The target was a cytochrome c from a Myxococcales bacterium. Its binding site was a stretch of helices and loops where acidic side chains bordered a largely hydrophobic patch. All structures and binding effects described here were inferred by computation, and none was measured.

Target sequence: MNKSLFVALLATGCFGASPAERARAADIASLAADPSRGRDLYLEACAVCHGDLGEGASGPDLADASALDADEVVLLLMWGPRSMPSFETWPDQDLADVTSWVREGR

Starting design, a 77-residue minibinder: MHRFVRFVRRLARSGRLPTRRELRRLARLGKRFLRSREVRRYSPAEQKALRKAHIRAQFGMISGQEAFAIIAAIFLQ

Backbone model:
Amino acid sequence: MNKSLFVALLATGCFGASPAERARAADIASLAADPSRGRDLYLEACAVCHGDLGEGASGPDLADASALDADEVVLLLMWGPRSMPSFETWPDQDLADVTSWVREGR
Amino acid sequence: MHRFVRFVRRLARSGRLPTRRELRRLARLGKRFLRSREVRRYSPAEQKALRKAHIRAQFGMISGQEAFAIIAAIFLQ
């Protein structure tokens, strides 16, 4: 199997995140996060679909979100898969804070 | 042996790709397995890999077929 083809297939598993998007997500993941502020942001923007405690509603439950690394959650938020809105225009600190709560809150 | 593990092994041994219907069943059984006490029989690394594959597929970060390949690799050892 061609190593270049194998690497390309793994990259498509990240649904086309650009190097710049991955770099931004990594920077955000390194920020000191405030999970209490993240909870407030989550309740305002996410809970309508994912439930106040991440239990799921029109969107999927978030019980396994801690298995994702912080930069992976940030990429999801920036990308906005399917009918989930994109949060790429949010400040980096807001993305860091909400990611912290989604992964470790409740 | 949990139904999810048995189903994954059966599909993996068939030598063909799962159908769309089978992938939906895998997702349902996988969620139940991850919430069951039976997941505790696996190492912390295996548990994390299973949960990561599940949630990544749930959000479309990987395909259902990619998730199946990852999960099957864990259960065929």
């Amino acid at each position: 199997m061609n190593k270049s083809l194998f690497v390309a297939l793994l990259a498509t598993g990240c649904f086309g995140a650009s190097p710049a998007e991955r770099a931004r997500a990594a920077d955000i993941a390194s920020l000191a996060a405030d999970p209490s502020r993240g909870r407030d942001l989550y309740l305002e923007a996410c809970a309508v679909c994912h439930g106040d405690l991440g239990e799921g509603a029109s969107g999927p439950d978030l019980a396994d979100a801690s298995a994702l690394d912080a930069d992976e959650v940030v990429l999801l938020l920036m990308w906005g898969p399917r009918s989930m809105p994109s949060f790429e225009t949010w400040p980096d600190q807001d993305l860091a804070d909400v990611t912290s709560w989604v992964r470790e809150g409740r | 042996m949990h139904r999810f593990v048995r189903f994954v092994r059966r599909l993996a041994r068939s030598g063909r790709l799962p159908t769309r219907r089978e992938l939906r069943r895998l997702a349902r059984l996988g969620k139940r397995f991850l919430r069951s006490r039976e997941v505790r029989r696996y190492s912390p690394a295996e548990q994390k890999a299973l949960r990561k594959a599940h949630i990544r597929a749930q959000f479309g970060m990987i395909s259902g077929q990619e998730a199946f390949a990852i999960i099957a690799a864990i259960f065929l050892q």

In the starting model, binder helix 4 supplied most of the interface through Arg51, Lys52, Ile55, Arg56, Gln58 and Phe59, joined by Met61 in the following loop. From binder helix 2, Lys31 formed a salt bridge with target Asp61, and Arg35 paired with target Asp61 and Asp64. All edits were made in the binder, and each step was compared with the working design, the best one up to that point.

## Step 1

The pair p.Arg56Pro + p.Glu66His was predicted to be very harmful and was dropped. Arg56 had rested against target Leu68 and paired with target Glu72, while Glu66, in helix 5, only grazed target Gly13. The variant could not be placed reliably on the target. Proline removed a positive charge and may have distorted helix 4, although its effect was not separated from that of histidine.

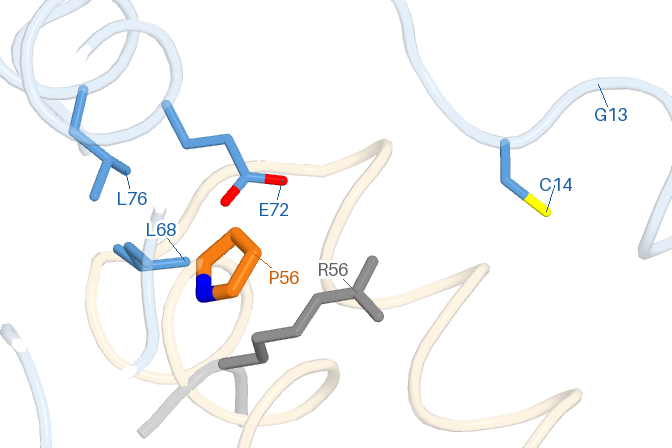
Close-up of p.Arg56Pro, with the old side chain in gray, the new one in orange, and target residues including Leu68, Glu72 and Leu76 in blue. Throughout, dashed lines are the polar contacts of just the one model drawn; the description keeps to bonds found in a majority of the models.

## Step 2

Predicted binding was essentially unchanged by p.Lys48Leu, which was not kept. In helix 4, Lys48 had only brushed target Ala67 and Asp69. Leucine settled against Ala67, but the salt bridge from binder Lys52 to target Glu72 disappeared, so the gain and loss may have cancelled.

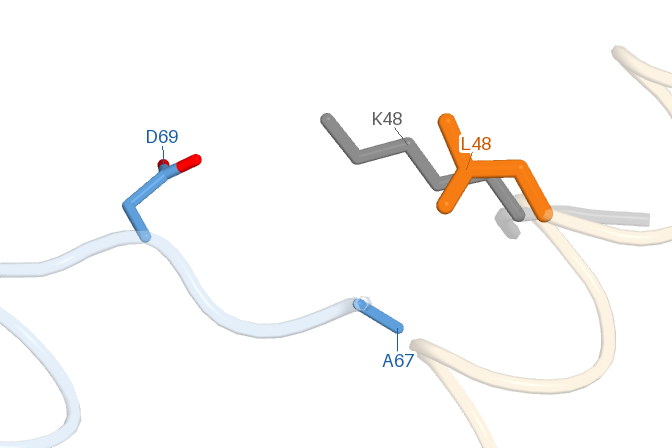
The edit p.Lys48Leu beside target Ala67 and Asp69.

## Step 3

With p.Arg51Glu + p.Phe59Asn, the variant ranked far lower and was discarded. Arg51 had lain against target Asp64 in a salt bridge, and Phe59 had nestled among target His50, Pro60, Leu62, Leu76 and Met84. No dependable bound arrangement remained. An acid facing an acid, or a small polar amide in a hydrophobic pocket, could each account for this.

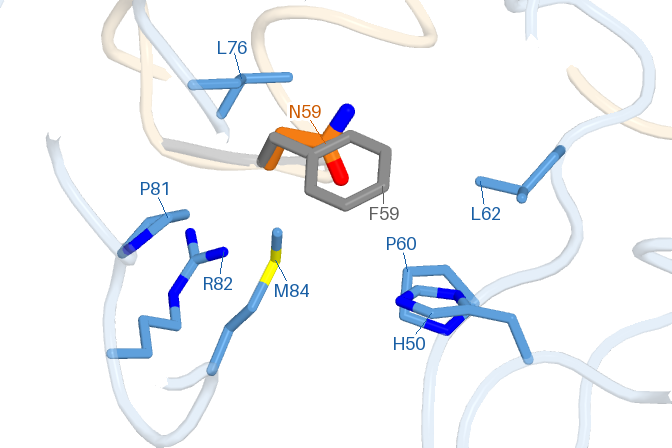
The edit p.Phe59Asn, laid onto the earlier design's pose, with target His50, Pro60, Leu62, Leu76 and Met84.

## Step 4

The edit p.Lys48Met was predicted to be harmless but offered no advantage, so lysine stayed. Like leucine, methionine leaned on target Ala67. Binder Arg51 gained a hydrogen bond to target Ser66 but lost its packing against Asp64. Binder Lys52 exchanged its bridge to target Glu72 for contact with Ala67, and binder Phe59 lost contact with target His50. These shifts apparently balanced out.

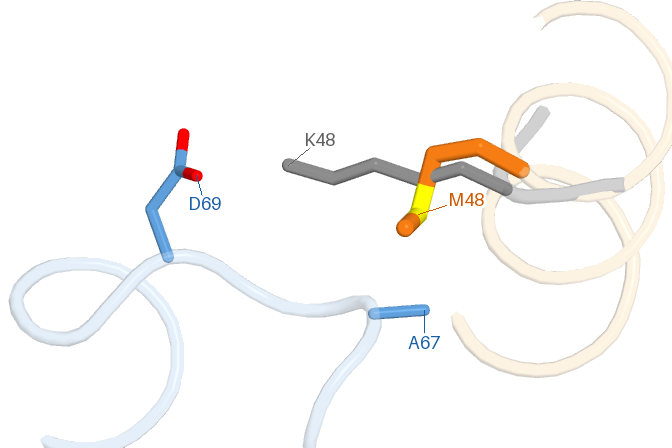
The edit p.Lys48Met with target Ala67 and Asp69.

## Step 5

Predicted binding was greatly reduced by p.Gln58Trp, and the edit was rejected. Gln58, in helix 4, had sat against target Pro60, whereas the tryptophan variant had no well-defined position on the target. The bulky indole probably fitted poorly beside this target loop, though loss of the polar amide may also have mattered.

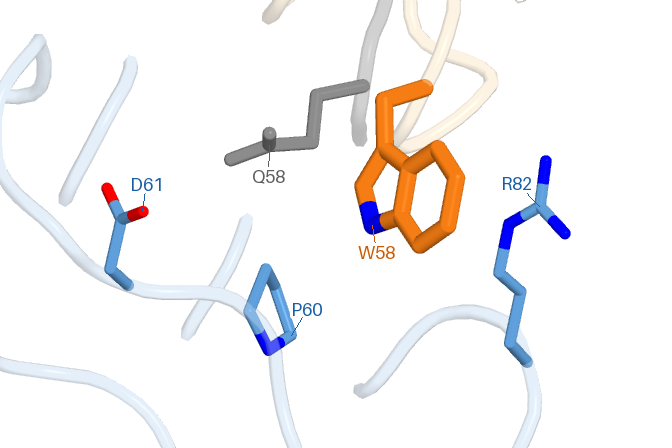
The edit p.Gln58Trp near target Pro60, Asp61 and Arg82.

## Step 6

The combination p.Lys48Glu + p.Glu66Ala scored below the working design and was set aside. The original contacts were marginal, Lys48 with target Ala67 and Asp69 and Glu66 with target Gly13, yet the variant's placement became uncertain. Repulsion between the new Glu48 and target Asp69 was a plausible cause, but the alanine could also have contributed.

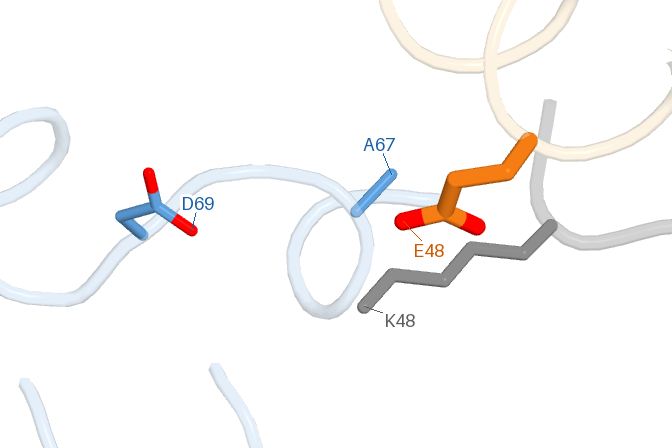
The edit p.Lys48Glu alongside target Ala67 and Asp69.

## Step 7

The modelled interface deteriorated with p.Lys52Gln + p.Glu66Tyr, so neither edit was kept. Lys52 had formed a salt bridge with target Glu72, which neutral glutamine could not reproduce, and tyrosine added bulk at a position near target Gly13. No trustworthy complex emerged to show which mattered more.

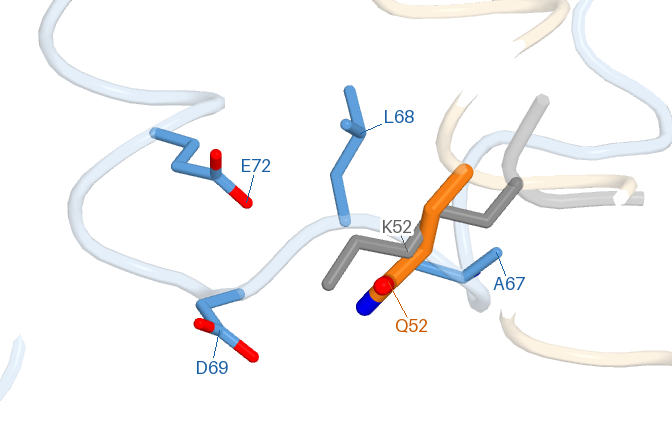
The edit p.Lys52Gln with target Ala67, Leu68, Asp69 and Glu72.

## Step 8

After p.Ile62Leu, the variant ranked about level with the working design, which was retained. Neither side chain at this binder loop position made lasting contact with the target, consistent with little effect from exchanging similar hydrophobic residues.

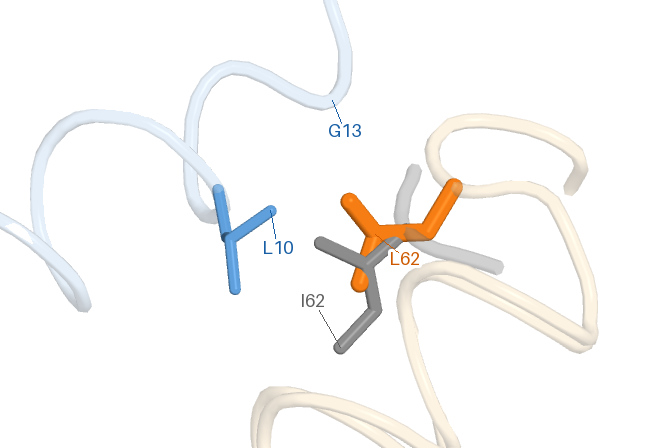
The edit p.Ile62Leu with target Leu10 and Gly13.

## Step 9

Together, p.Lys31Arg + p.Leu34Phe were predicted to be harmful and were not carried forward. In helix 2, Lys31 had paired with target Asp61, and Leu34 had skimmed target Asp64. Although the positive charge was preserved, the variant found no convincing placement. The larger side chains may have fitted poorly against this acidic loop.

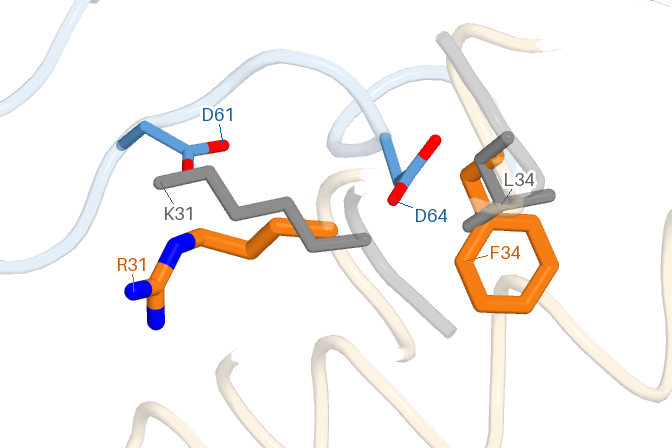
The edits p.Lys31Arg + p.Leu34Phe beside target Asp61 and Asp64.

## Step 10

The variant carrying p.Ala57Tyr + p.Met61Phe ranked lower and was dropped. Ala57, in helix 4, had lightly touched target Arg82, while tyrosine held no stable contact. Met61 had reached target Phe15 and Leu76, but phenylalanine kept only Phe15. A flexible chain may suit this hydrophobic surface better than a rigid ring, although neither edit was tested alone.

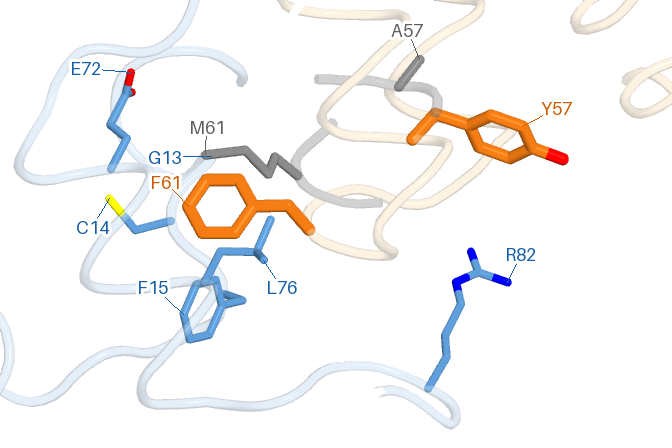
The edits p.Ala57Tyr + p.Met61Phe with target residues including Phe15, Leu76 and Arg82.

## Step 11

With p.Arg56Val + p.Met61Tyr, predicted binding was sharply reduced, and the working design stood. Arg56 had engaged target Leu68 and Glu72, and Met61 target Phe15 and Leu76, but the variant's contacts could not be assigned with confidence. Valine is short, uncharged and a weak helix former, and tyrosine again put a ring at position 61. Either could have been responsible.

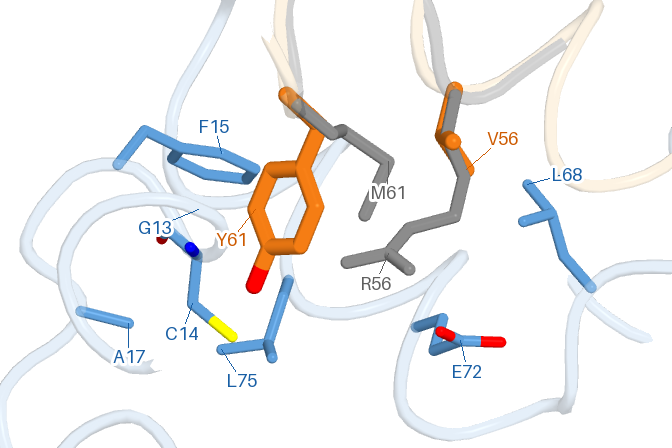
The edits p.Arg56Val + p.Met61Tyr, laid onto the earlier design's pose, with target residues including Phe15, Leu68 and Glu72.

## Step 12

The variant with p.Pro18Leu scored above the working design and replaced it. Neither proline nor leucine in this binder loop touched the target consistently, so the contacts did not explain the gain. Releasing proline's backbone constraint might have let the binder's fold adjust.

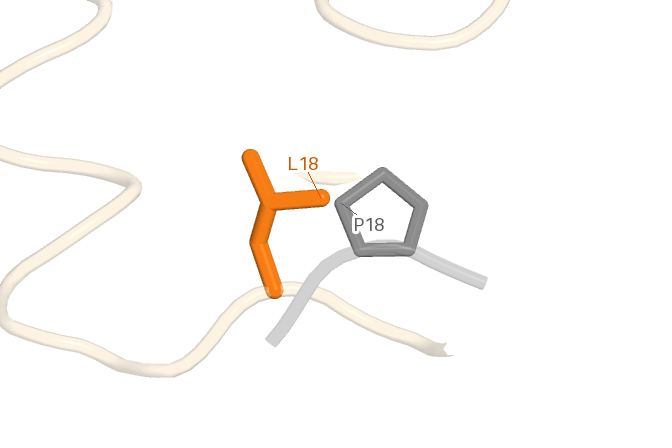
The edit p.Pro18Leu, with no target residue close enough to be drawn.

## Step 13

The edit p.Lys48Asn was predicted to be harmful and was rejected. In the new working design, Lys48 rested against target Ala67, which asparagine scarcely reached. Binder Lys52 also lost its bridge to target Glu72, but that had happened without a net penalty with leucine and methionine. The poorer packing of a short, polar side chain was therefore the likelier difference.

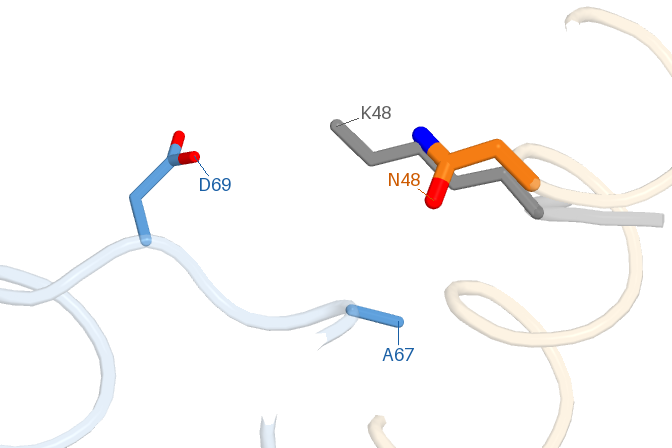
The edit p.Lys48Asn near target Ala67 and Asp69.

## Step 14

The modelled interface deteriorated severely with p.Lys31Gln + p.Arg51Trp, and the pair was discarded. Lys31 and Arg51 had formed salt bridges with target Asp61 and Asp64, respectively, and the variant could not be positioned with any certainty. Losing positive charge opposite the acidic loop was a likely cause, perhaps compounded by tryptophan's bulk.

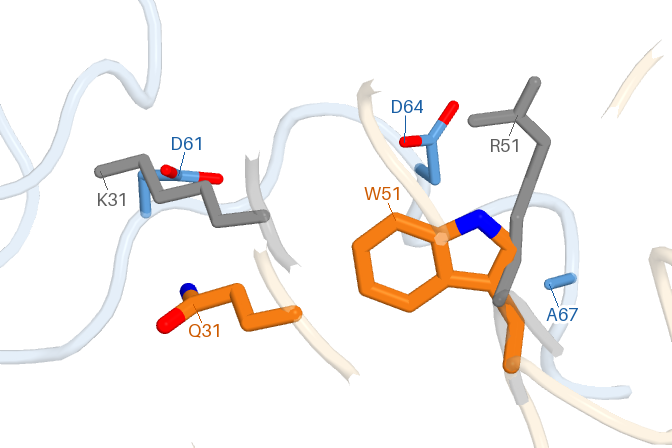
The edits p.Lys31Gln + p.Arg51Trp with target Asp61, Asp64 and Ala67.

## Step 15

Predicted binding was improved by p.Lys52Arg + p.Ile55Phe, and both edits entered the working design. Arg52 preserved lysine's contact with target Leu68 and its bridge to Glu72, and also reached Ala67. Phe55 kept isoleucine's contacts with target Asp64, Ala65 and Leu68 while extending to Leu62 and Leu76. Elsewhere, binder Met61 gained contact with target Leu68, and binder Arg56 lost its bridge to target Glu72. Fuller coverage of the hydrophobic patch probably outweighed that loss, though the credit could not be divided between the edits.

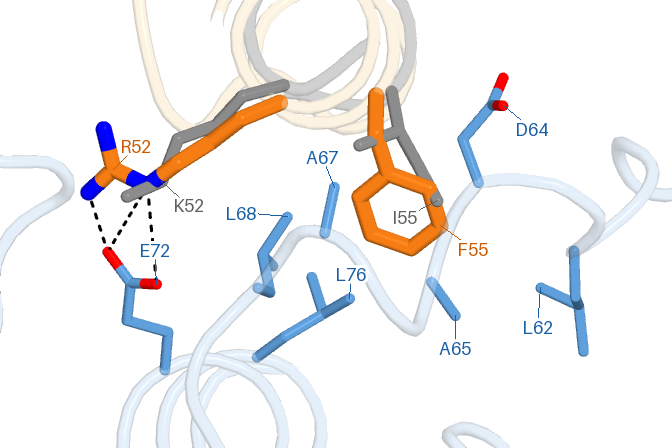
The edits p.Lys52Arg + p.Ile55Phe among target residues including Leu62, Ala67, Leu68, Glu72 and Leu76.

## Step 16

The pair p.Leu17Arg + p.Arg56Lys was predicted to be helpful and was kept. Binder loop position 17 had no persistent target contact before or after. Lys56 stayed against target Leu68 and restored the bridge to Glu72, while binder Arg52 gained a hydrogen bond to the backbone of target Ala67. The slimmer lysine may have fitted better beside Arg52, but an indirect contribution from Arg17 could not be excluded.

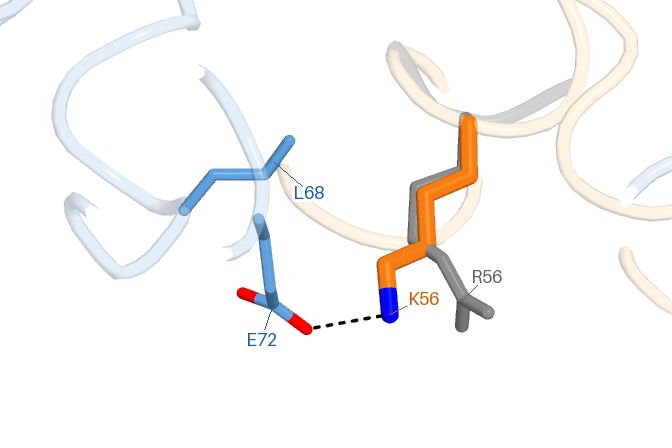
The edit p.Arg56Lys beside target Leu68 and Glu72.

## The resulting design

The best design overall came from step 16 and carried p.Leu17Arg + p.Pro18Leu + p.Lys52Arg + p.Ile55Phe + p.Arg56Lys. It ranked far higher than the starting design, and its interface was predicted with confidence.

Final sequence: MHRFVRFVRRLARSGRRLTRRELRRLARLGKRFLRSREVRRYSPAEQKALRRAHFKAQFGMISGQEAFAIIAAIFLQ

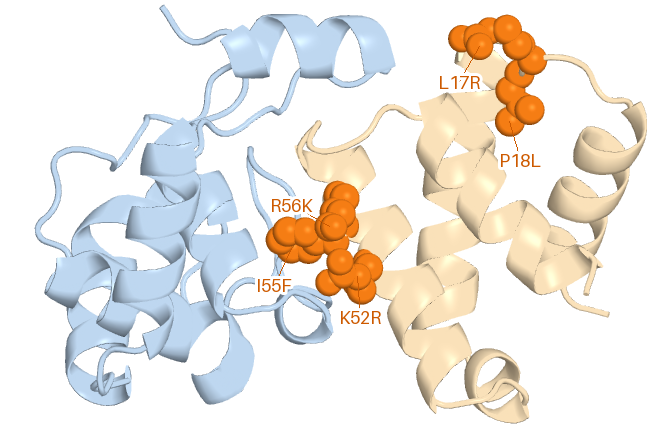
The whole final complex, with the target in pale blue, the binder in pale orange, and side chains that differ from the start as orange spheres.

## What the predictions favored

The predictions favored a hydrophobic center flanked by positive charge. Binder Phe55, Phe59 and the flexible Met61 together covered target Phe15, Leu62, Leu68, Leu76 and Met84. Binder Lys31, Arg35 and Arg51 met the target loop bearing Asp61 and Asp64, while binder Arg52 and Lys56 paired with target Glu72.

At the edges, binder position 48 accepted lysine, leucine or methionine, each able to lie against target Ala67, but fared worse with asparagine. Position 58 strongly favored glutamine over tryptophan, and Gln58 ended with a backbone hydrogen bond to target Arg82. Away from the interface, leucine was preferred to proline at binder position 18.

The remaining cautions came from paired edits and were less certain. The predictions argued against neutralizing or reversing the charges facing the target's acids, placing proline or valine at binder position 56, replacing Phe59 with a small polar residue, or putting an aromatic ring at position 61. The only added ring in a higher-ranking design was Phe55, which reached further hydrophobic surface while keeping that position's existing contacts.